# Side-chain replacements in a minibinder against a clostridial Panacea domain-containing protein

The target was a Panacea domain-containing protein from Clostridia.

Target sequence: MYKVLDVARYIINYSNKHKQMITNLKLQKILYFVQADFLVNRGEPCFKESIEAWDFGPVVPDVYHEYKKYGSRALPYIKEYIDFRENIWDSKVRSYDENTISIKDREMINEMIDSCSKYSAGALVEITHNQSPWIESYKSGWNNVIENDKIREFFKR

Starting minibinder: MKLSKAVQMFVKEMRELVRNGEITLSQLKHQFKFFFRMSAKTLTKEEVEYLEKVEEELIEEVKRQ

The predicted pose of the binder on its target:
Amino acid sequence: MYKVLDVARYIINYSNKHKQMITNLKLQKILYFVQADFLVNRGEPCFKESIEAWDFGPVVPDVYHEYKKYGSRALPYIKEYIDFRENIWDSKVRSYDENTISIKDREMINEMIDSCSKYSAGALVEITHNQSPWIESYKSGWNNVIENDKIREFFKR
Amino acid sequence: MKLSKAVQMFVKEMRELVRNGEITLSQLKHQFKFFFRMSAKTLTKEEVEYLEKVEEELIEEVKRQ
Repeated sequence: MYKVLDVARYIINYSNKHKQMITNLKLQKILYFVQADFLVNRGEPCFKESIEAWDFGPVVPDVYHEYKKYGSRALPYIKEYIDFRENIWDSKVRSYDENTISIKDREMINEMIDSCSKYSAGALVEITHNQSPWIESYKSGWNNVIENDKIREFFKR
Repeated sequence: MKLSKAVQMFVKEMRELVRNGEITLSQLKHQFKFFFRMSAKTLTKEEVEYLEKVEEELIEEVKRQ
């Protein structure tokens, strides 16, 4: 189980290397579908952070806030980032390392990135708006957690 | 015919990719399979039939390119 920001950086950098446009909004939808894929096919979540039901579909708040400075613009390749550790004295600038994500897990994440690449962020939002995990969790003016069990139950065969 | 916004946007976007030559036959088939996988529990019978018809039309259009 990964930190979601490690997964997010992997998705951003894969998309940039493959010349697939990635925005904050689209990143959130890809993270949601990656989590769903892991819950169904690995029996465990990809990342430990919660997904919340926002107006524009499922969102991981830490990832949204990290990249909101880009607004609706494409997210650039990430060469370096600040790694905030539990012990703040160990926080430092780190170089991006794709090996943070295992080869087995990259294959699964790559397939999802490529599958979503032909969709606009808006189309992905509309898909999530029709699905019970978001519908049952969403309440206007609230940021309710979308429970992993709801996600797994909806996407399982 | 009553189509959800998700189906309408998906079809519009696939038609644009095909029209512009921006999608291969293999990718097109994959995109419909992916859409069905993500949407199976939410699609009406009418929507499934519509999507199957649209997929057939777009496959033939790509083959002519």

All structures and binding effects described here, however plausible, were computed rather than measured.

## The binder's two helices

The predicted verdict on A6V was greatly reduced binding. In the binder's first helix, valine lay against target E126 and I127 just as alanine had, while binder T42 lost touch with target N130. The contacts explained little, although a branched side chain may have been awkward in this helical site.

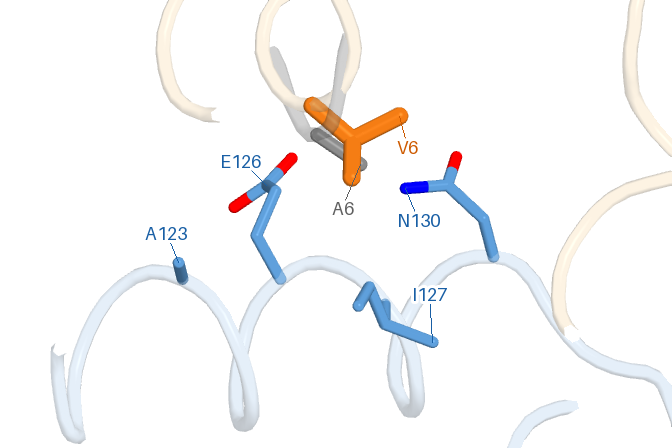
A6V beside target A123, E126, I127 and N130, with the old side chain gray, the new one orange and target residues blue. Dashes in these pictures mark polar contacts in a single prediction; a bond that most other predictions lack is treated as absent in the text.

With H30R+F35H in the second helix, the binder's engagement was expected to be impaired. Arginine traded a hydrogen bond to target S115 for a salt bridge with target E111. Histidine 35 still met target I127 and added a hydrogen bond to target Y119. These gains may not have offset the loss of a nonpolar phenylalanine.

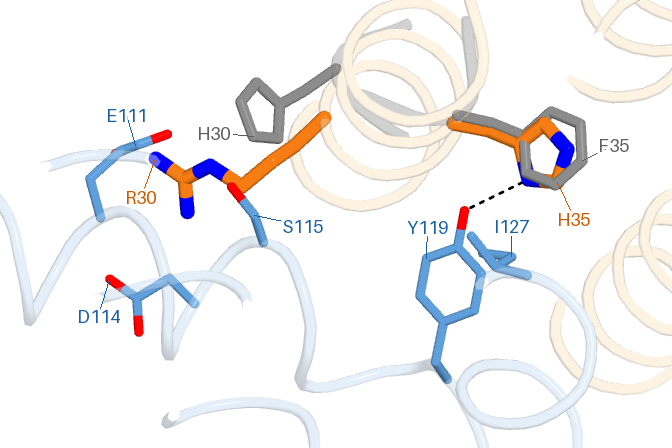
H30R+F35H with target E111, D114, S115, Y119 and I127.

M9V+F35H sharply weakened predicted binding, and no reliable pose emerged. Binder M9 had stretched across target G122, A123 and E126, a span that the shorter valine might not cover, but its effect could not be separated from that of F35H.

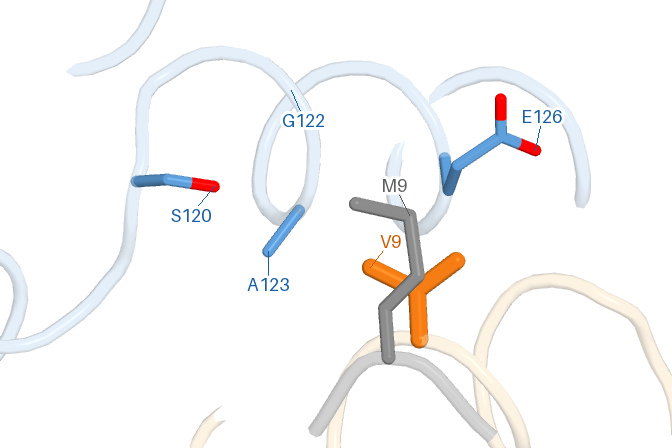
M9V with target S120, G122, A123 and E126.

One would have expected the Q31H+F35H variant to bind far more weakly than the starting design, and its placement was uncertain. Binder Q31 had hydrogen-bonded to the backbone of target S115 and rested against target K118 and Y119. Either replacement, or their combination, could have been responsible.

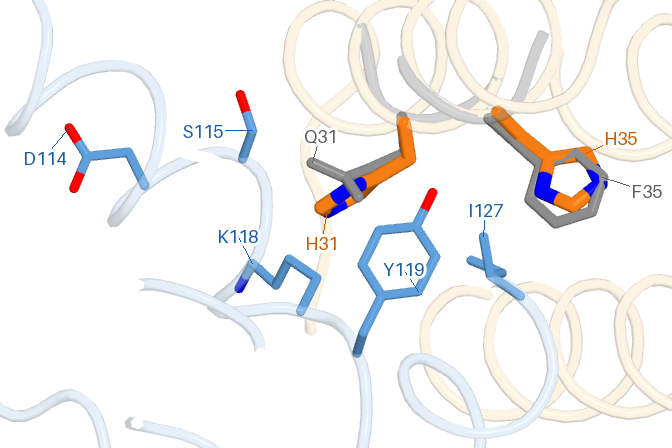
Q31H+F35H laid onto the earlier pose, with target D114, S115, K118, Y119 and I127.

## The edges of the interface

Predicted affinity for the T42G variant fell steeply. Threonine, in the loop after the binder's second helix, had rested on target N130 and F154, whereas glycine only grazed F154. Distant contacts from binder L17 and E22 to target K118 also disappeared, suggesting that this side chain helped to seat the whole binder.

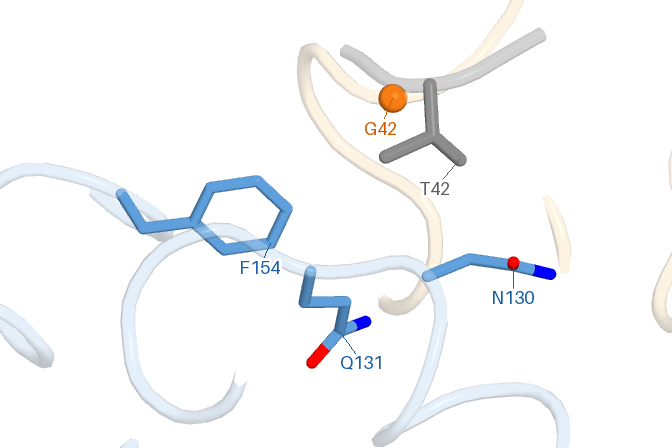
T42G with target N130, Q131 and F154.

For L17M+F35M, the computed verdict was much poorer binding, without a dependable pose. Binder L17 had leaned on target K118, and binder F35 on target I127. Methionine kept both positions nonpolar, so shape or rigidity may have mattered at one or both.

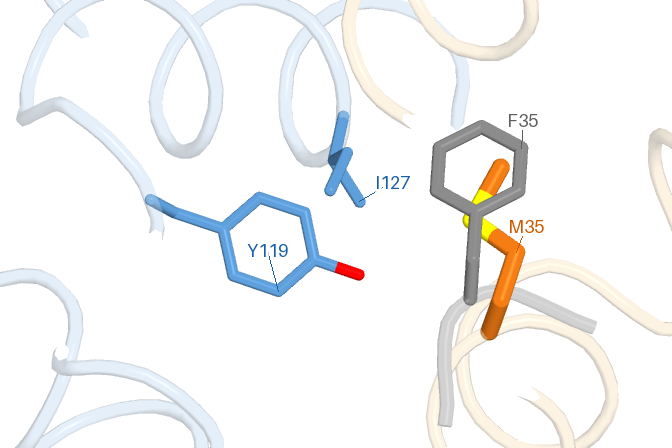
F35M with target Y119 and I127.

Once the binder took on H30R+T42V, its predicted engagement was enhanced, and this variant became the best design so far. Arginine again left its hydrogen bond to target S115 for a salt bridge with target E111, and it also lay against target D114. Valine kept threonine's contacts with target N130 and F154, offering a methyl group in place of a hydroxyl. A positive charge near acidic residues and a nonpolar group near an aromatic ring both made chemical sense, but neither replacement was tested alone.

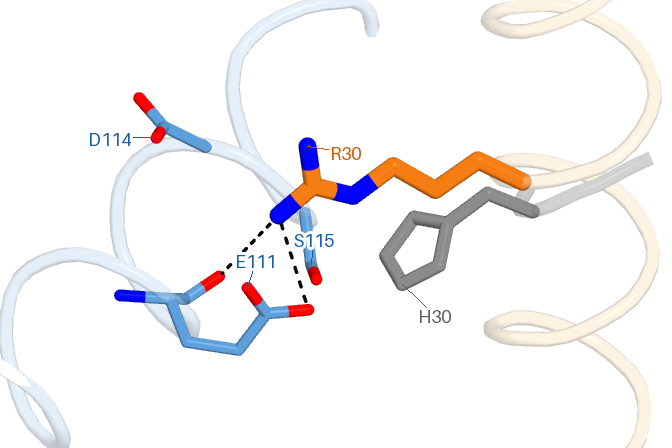
H30R with target E111, D114 and S115.

## The target's aromatic residues and the S115–Y119 segment

M9E+M38E severely weakened modelled binding and left no trustworthy pose. Binder M9 had covered target G122 and A123, while binder M38 had nestled against target F33 and F155. Both sites were probably poor places for a carboxylate, which is costly to strip of water.

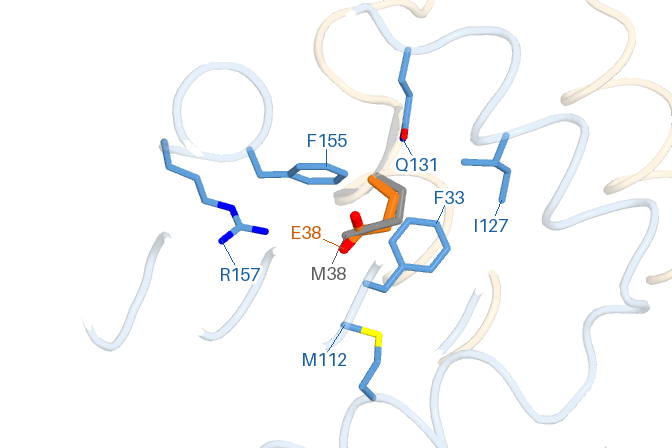
M38E with target F33, M112, I127, Q131, F155 and R157.

The Q31H variant was expected to bind more tightly than the best design so far, and it was carried forward with R30 and V42. Glutamine had touched target K118 and Y119, whereas histidine lay along the whole segment from S115 to Y119 and hydrogen-bonded to the backbone of S115 and K118. Binder F34 also gained contacts with target F33 and L124. A flat, polar ring seemed to suit this exposed backbone. The result cast suspicion on F35H in the earlier Q31H+F35H variant, although that variant had also lacked R30 and V42.

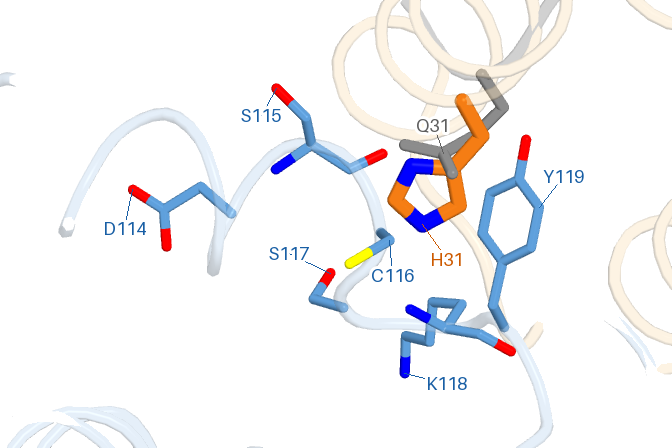
Q31H with target D114, S115, C116, S117, K118 and Y119.

For M38E alone, predicted affinity dropped sharply. Methionine's contacts with target F33 and F155 vanished, as did its backbone hydrogen bond to target Q131, and glutamate found no lasting partner. The binder shifted, and its F34 lost target L124. A charge here was thus enough to disturb the modelled interface, probably because the aromatic patch needed a nonpolar partner.

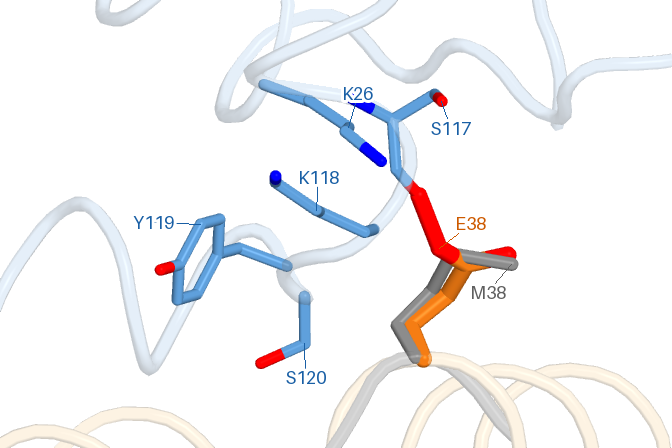
M38E, with the old binder laid onto the new pose and target K26, S117, K118, Y119 and S120 drawn.

## The later turns of the binder's second helix

The modelled verdict on F34L was greatly diminished binding, with no settled pose. Binder F34 had occupied a pocket formed by target F33, M112, S115, C116, Y119 and L124. Leucine was also nonpolar, but presumably too small or wrongly shaped to fill it.

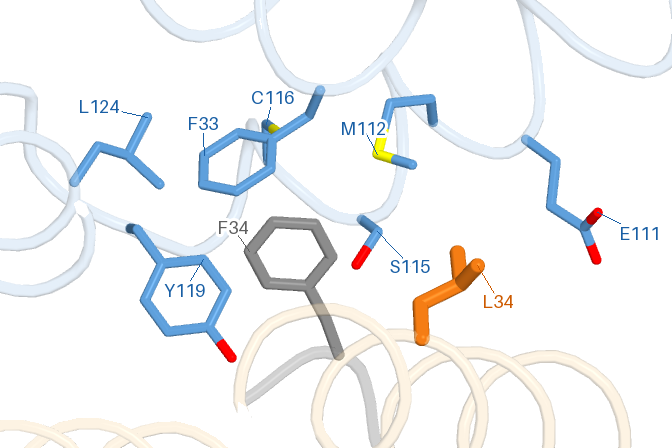
F34L with target F33, E111, M112, S115, C116, Y119 and L124.

Given F35Y+S39V, the binder's engagement was predicted to be badly impaired, and it could not be placed reliably. Binder F35 had rested on target Y119 and I127, while binder S39 only brushed target I127 and Q131. The added hydroxyl or the branched valine might have crowded this region.

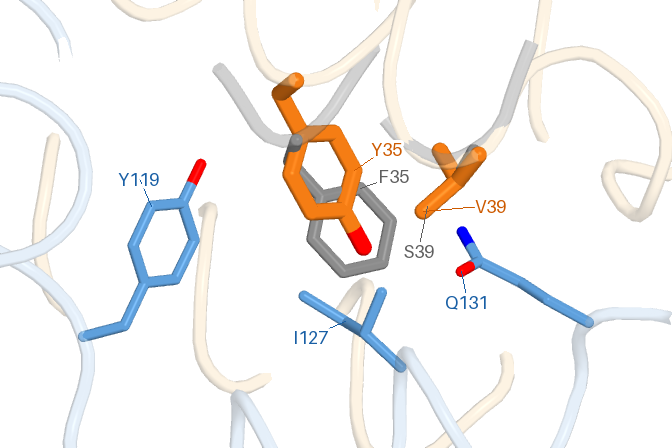
F35Y+S39V with target Y119, I127 and Q131.

F34E greatly weakened computed binding and gave no credible pose. It removed the ring from the largely nonpolar pocket around target M112 and L124 and supplied a charge instead, probably a double penalty.

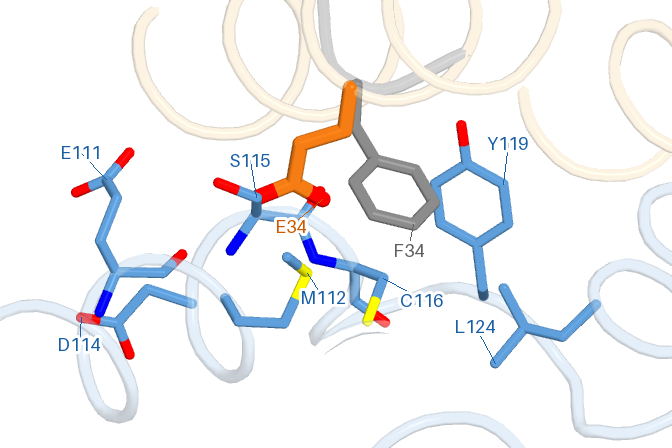
F34E laid onto the earlier pose, with target E111, M112, D114, S115, C116, Y119 and L124.

One would have expected the S39G variant to bind much more weakly than the best design so far, and its pose was unresolved. Serine's faint contacts with target I127 and Q131 did not account for so large an effect. Glycine may instead have loosened the end of the binder's helix.

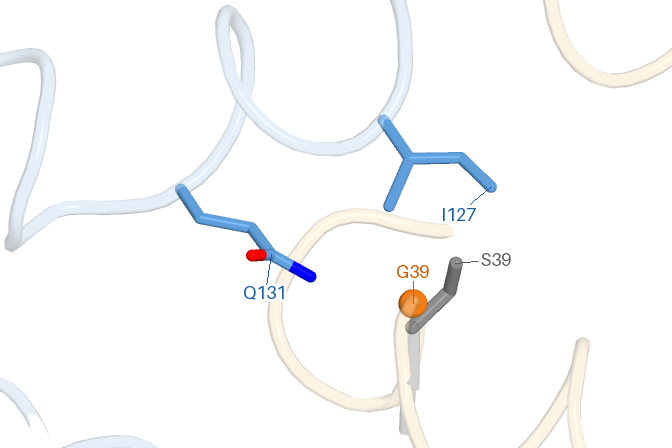
S39G with target I127 and Q131.

Predicted affinity for the F34W+M38L variant declined steeply, again without a reliable pose. Tryptophan may have overfilled the pocket beside target Y119 and L124, or leucine may have lacked methionine's reach toward target F33 and F155. The two effects could not be told apart.

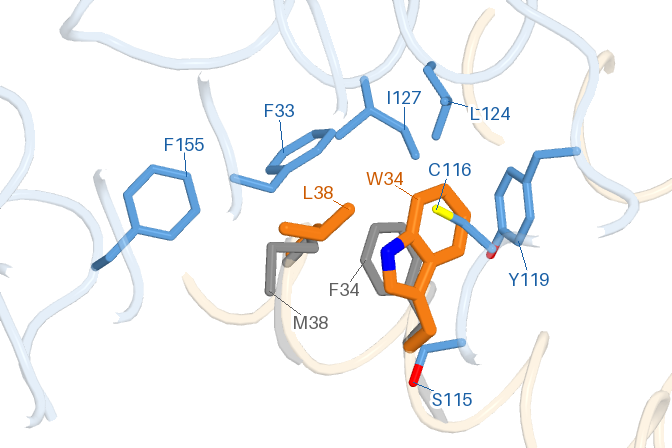
F34W+M38L laid onto the earlier pose, with target F33, S115, C116, Y119, L124, I127 and F155.

## The target's C-terminus and the binder's first helix

For K41Y, the predicted verdict was far weaker binding, with the binder's position left in doubt. Lysine, in the loop after the second helix, had hydrogen-bonded to the backbone of target E153, F154 and K156. Its flexible, charged tip probably capped the end of that target helix in a way tyrosine could not.

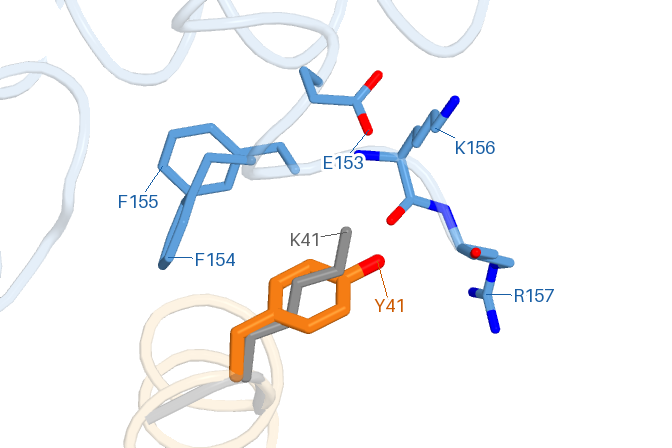
K41Y laid onto the earlier pose, with target E153, F154, F155, K156 and R157.

With F10I, the binder's engagement was expected to be roughly preserved, and the replacement was not adopted. Isoleucine still met target Y119, and binder M14 joined it there, while binder H31 and F35 lost hydrogen bonds to target S115 and Y119, respectively. Gains and losses seemed to balance, so a ring appeared dispensable at position 10.

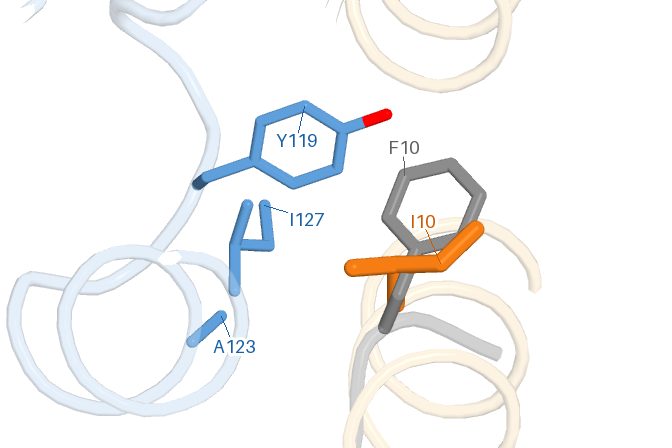
F10I with target Y119, A123 and I127.

E13D+K41R weakened predicted binding. The shorter aspartate kept a hydrogen bond to the side chain of target S120 but lost the one to its backbone. Arginine still bonded to the backbone of target E153 and F154, but missed K156 and came close to the like charge of target R157. Either change could have contributed.

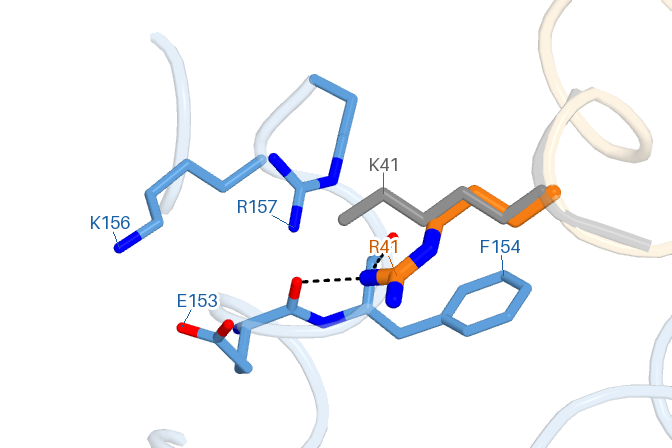
K41R with target E153, F154, K156 and R157.

## The interface as a whole

The best design overall carried H30R+Q31H+T42V. It had a confidently modelled interface and was predicted to bind far better than the starting design.

Final minibinder: MKLSKAVQMFVKEMRELVRNGEITLSQLKRHFKFFFRMSAKVLTKEEVEYLEKVEEELIEEVKRQ

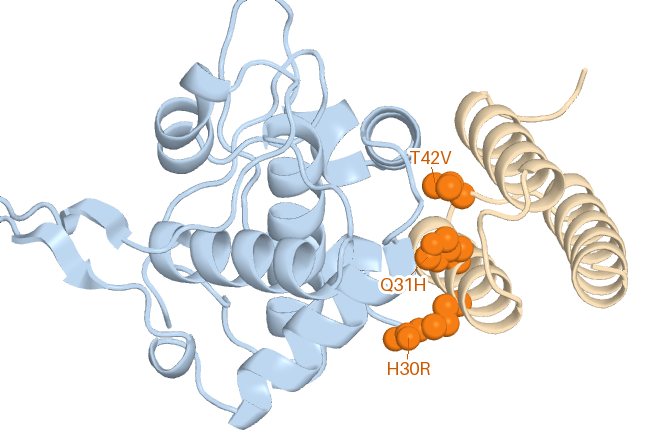
The final complex, with the target pale blue, the binder pale orange and the side chains that differ from the start as orange spheres.

The predictions favored a nonpolar core on the binder's second helix: phenylalanine at 34 in the pocket around target M112, Y119 and L124, and methionine at 38 against target F33 and F155. Phenylalanine at 35, against target Y119 and I127, also seemed preferable, although it was never replaced alone.

Around this core, they favored histidine at binder position 31 along target S115–Y119, and lysine at 41 against the target's C-terminal backbone. Arginine at 30, which formed salt bridges with target E111 and D114 in the final model, and valine at 42, on target F154, were supported as a pair. On the binder's first helix, alanine was preferred to valine at 6, while position 10 accepted phenylalanine or isoleucine. Binder M9, on target G122 and A123, and binder E13, bonded to target S120, appeared worth keeping, on evidence from paired replacements only.

The predictions argued against a negative charge at binder position 34 or 38, leucine at 34, tyrosine at 41, and glycine at 39 or 42.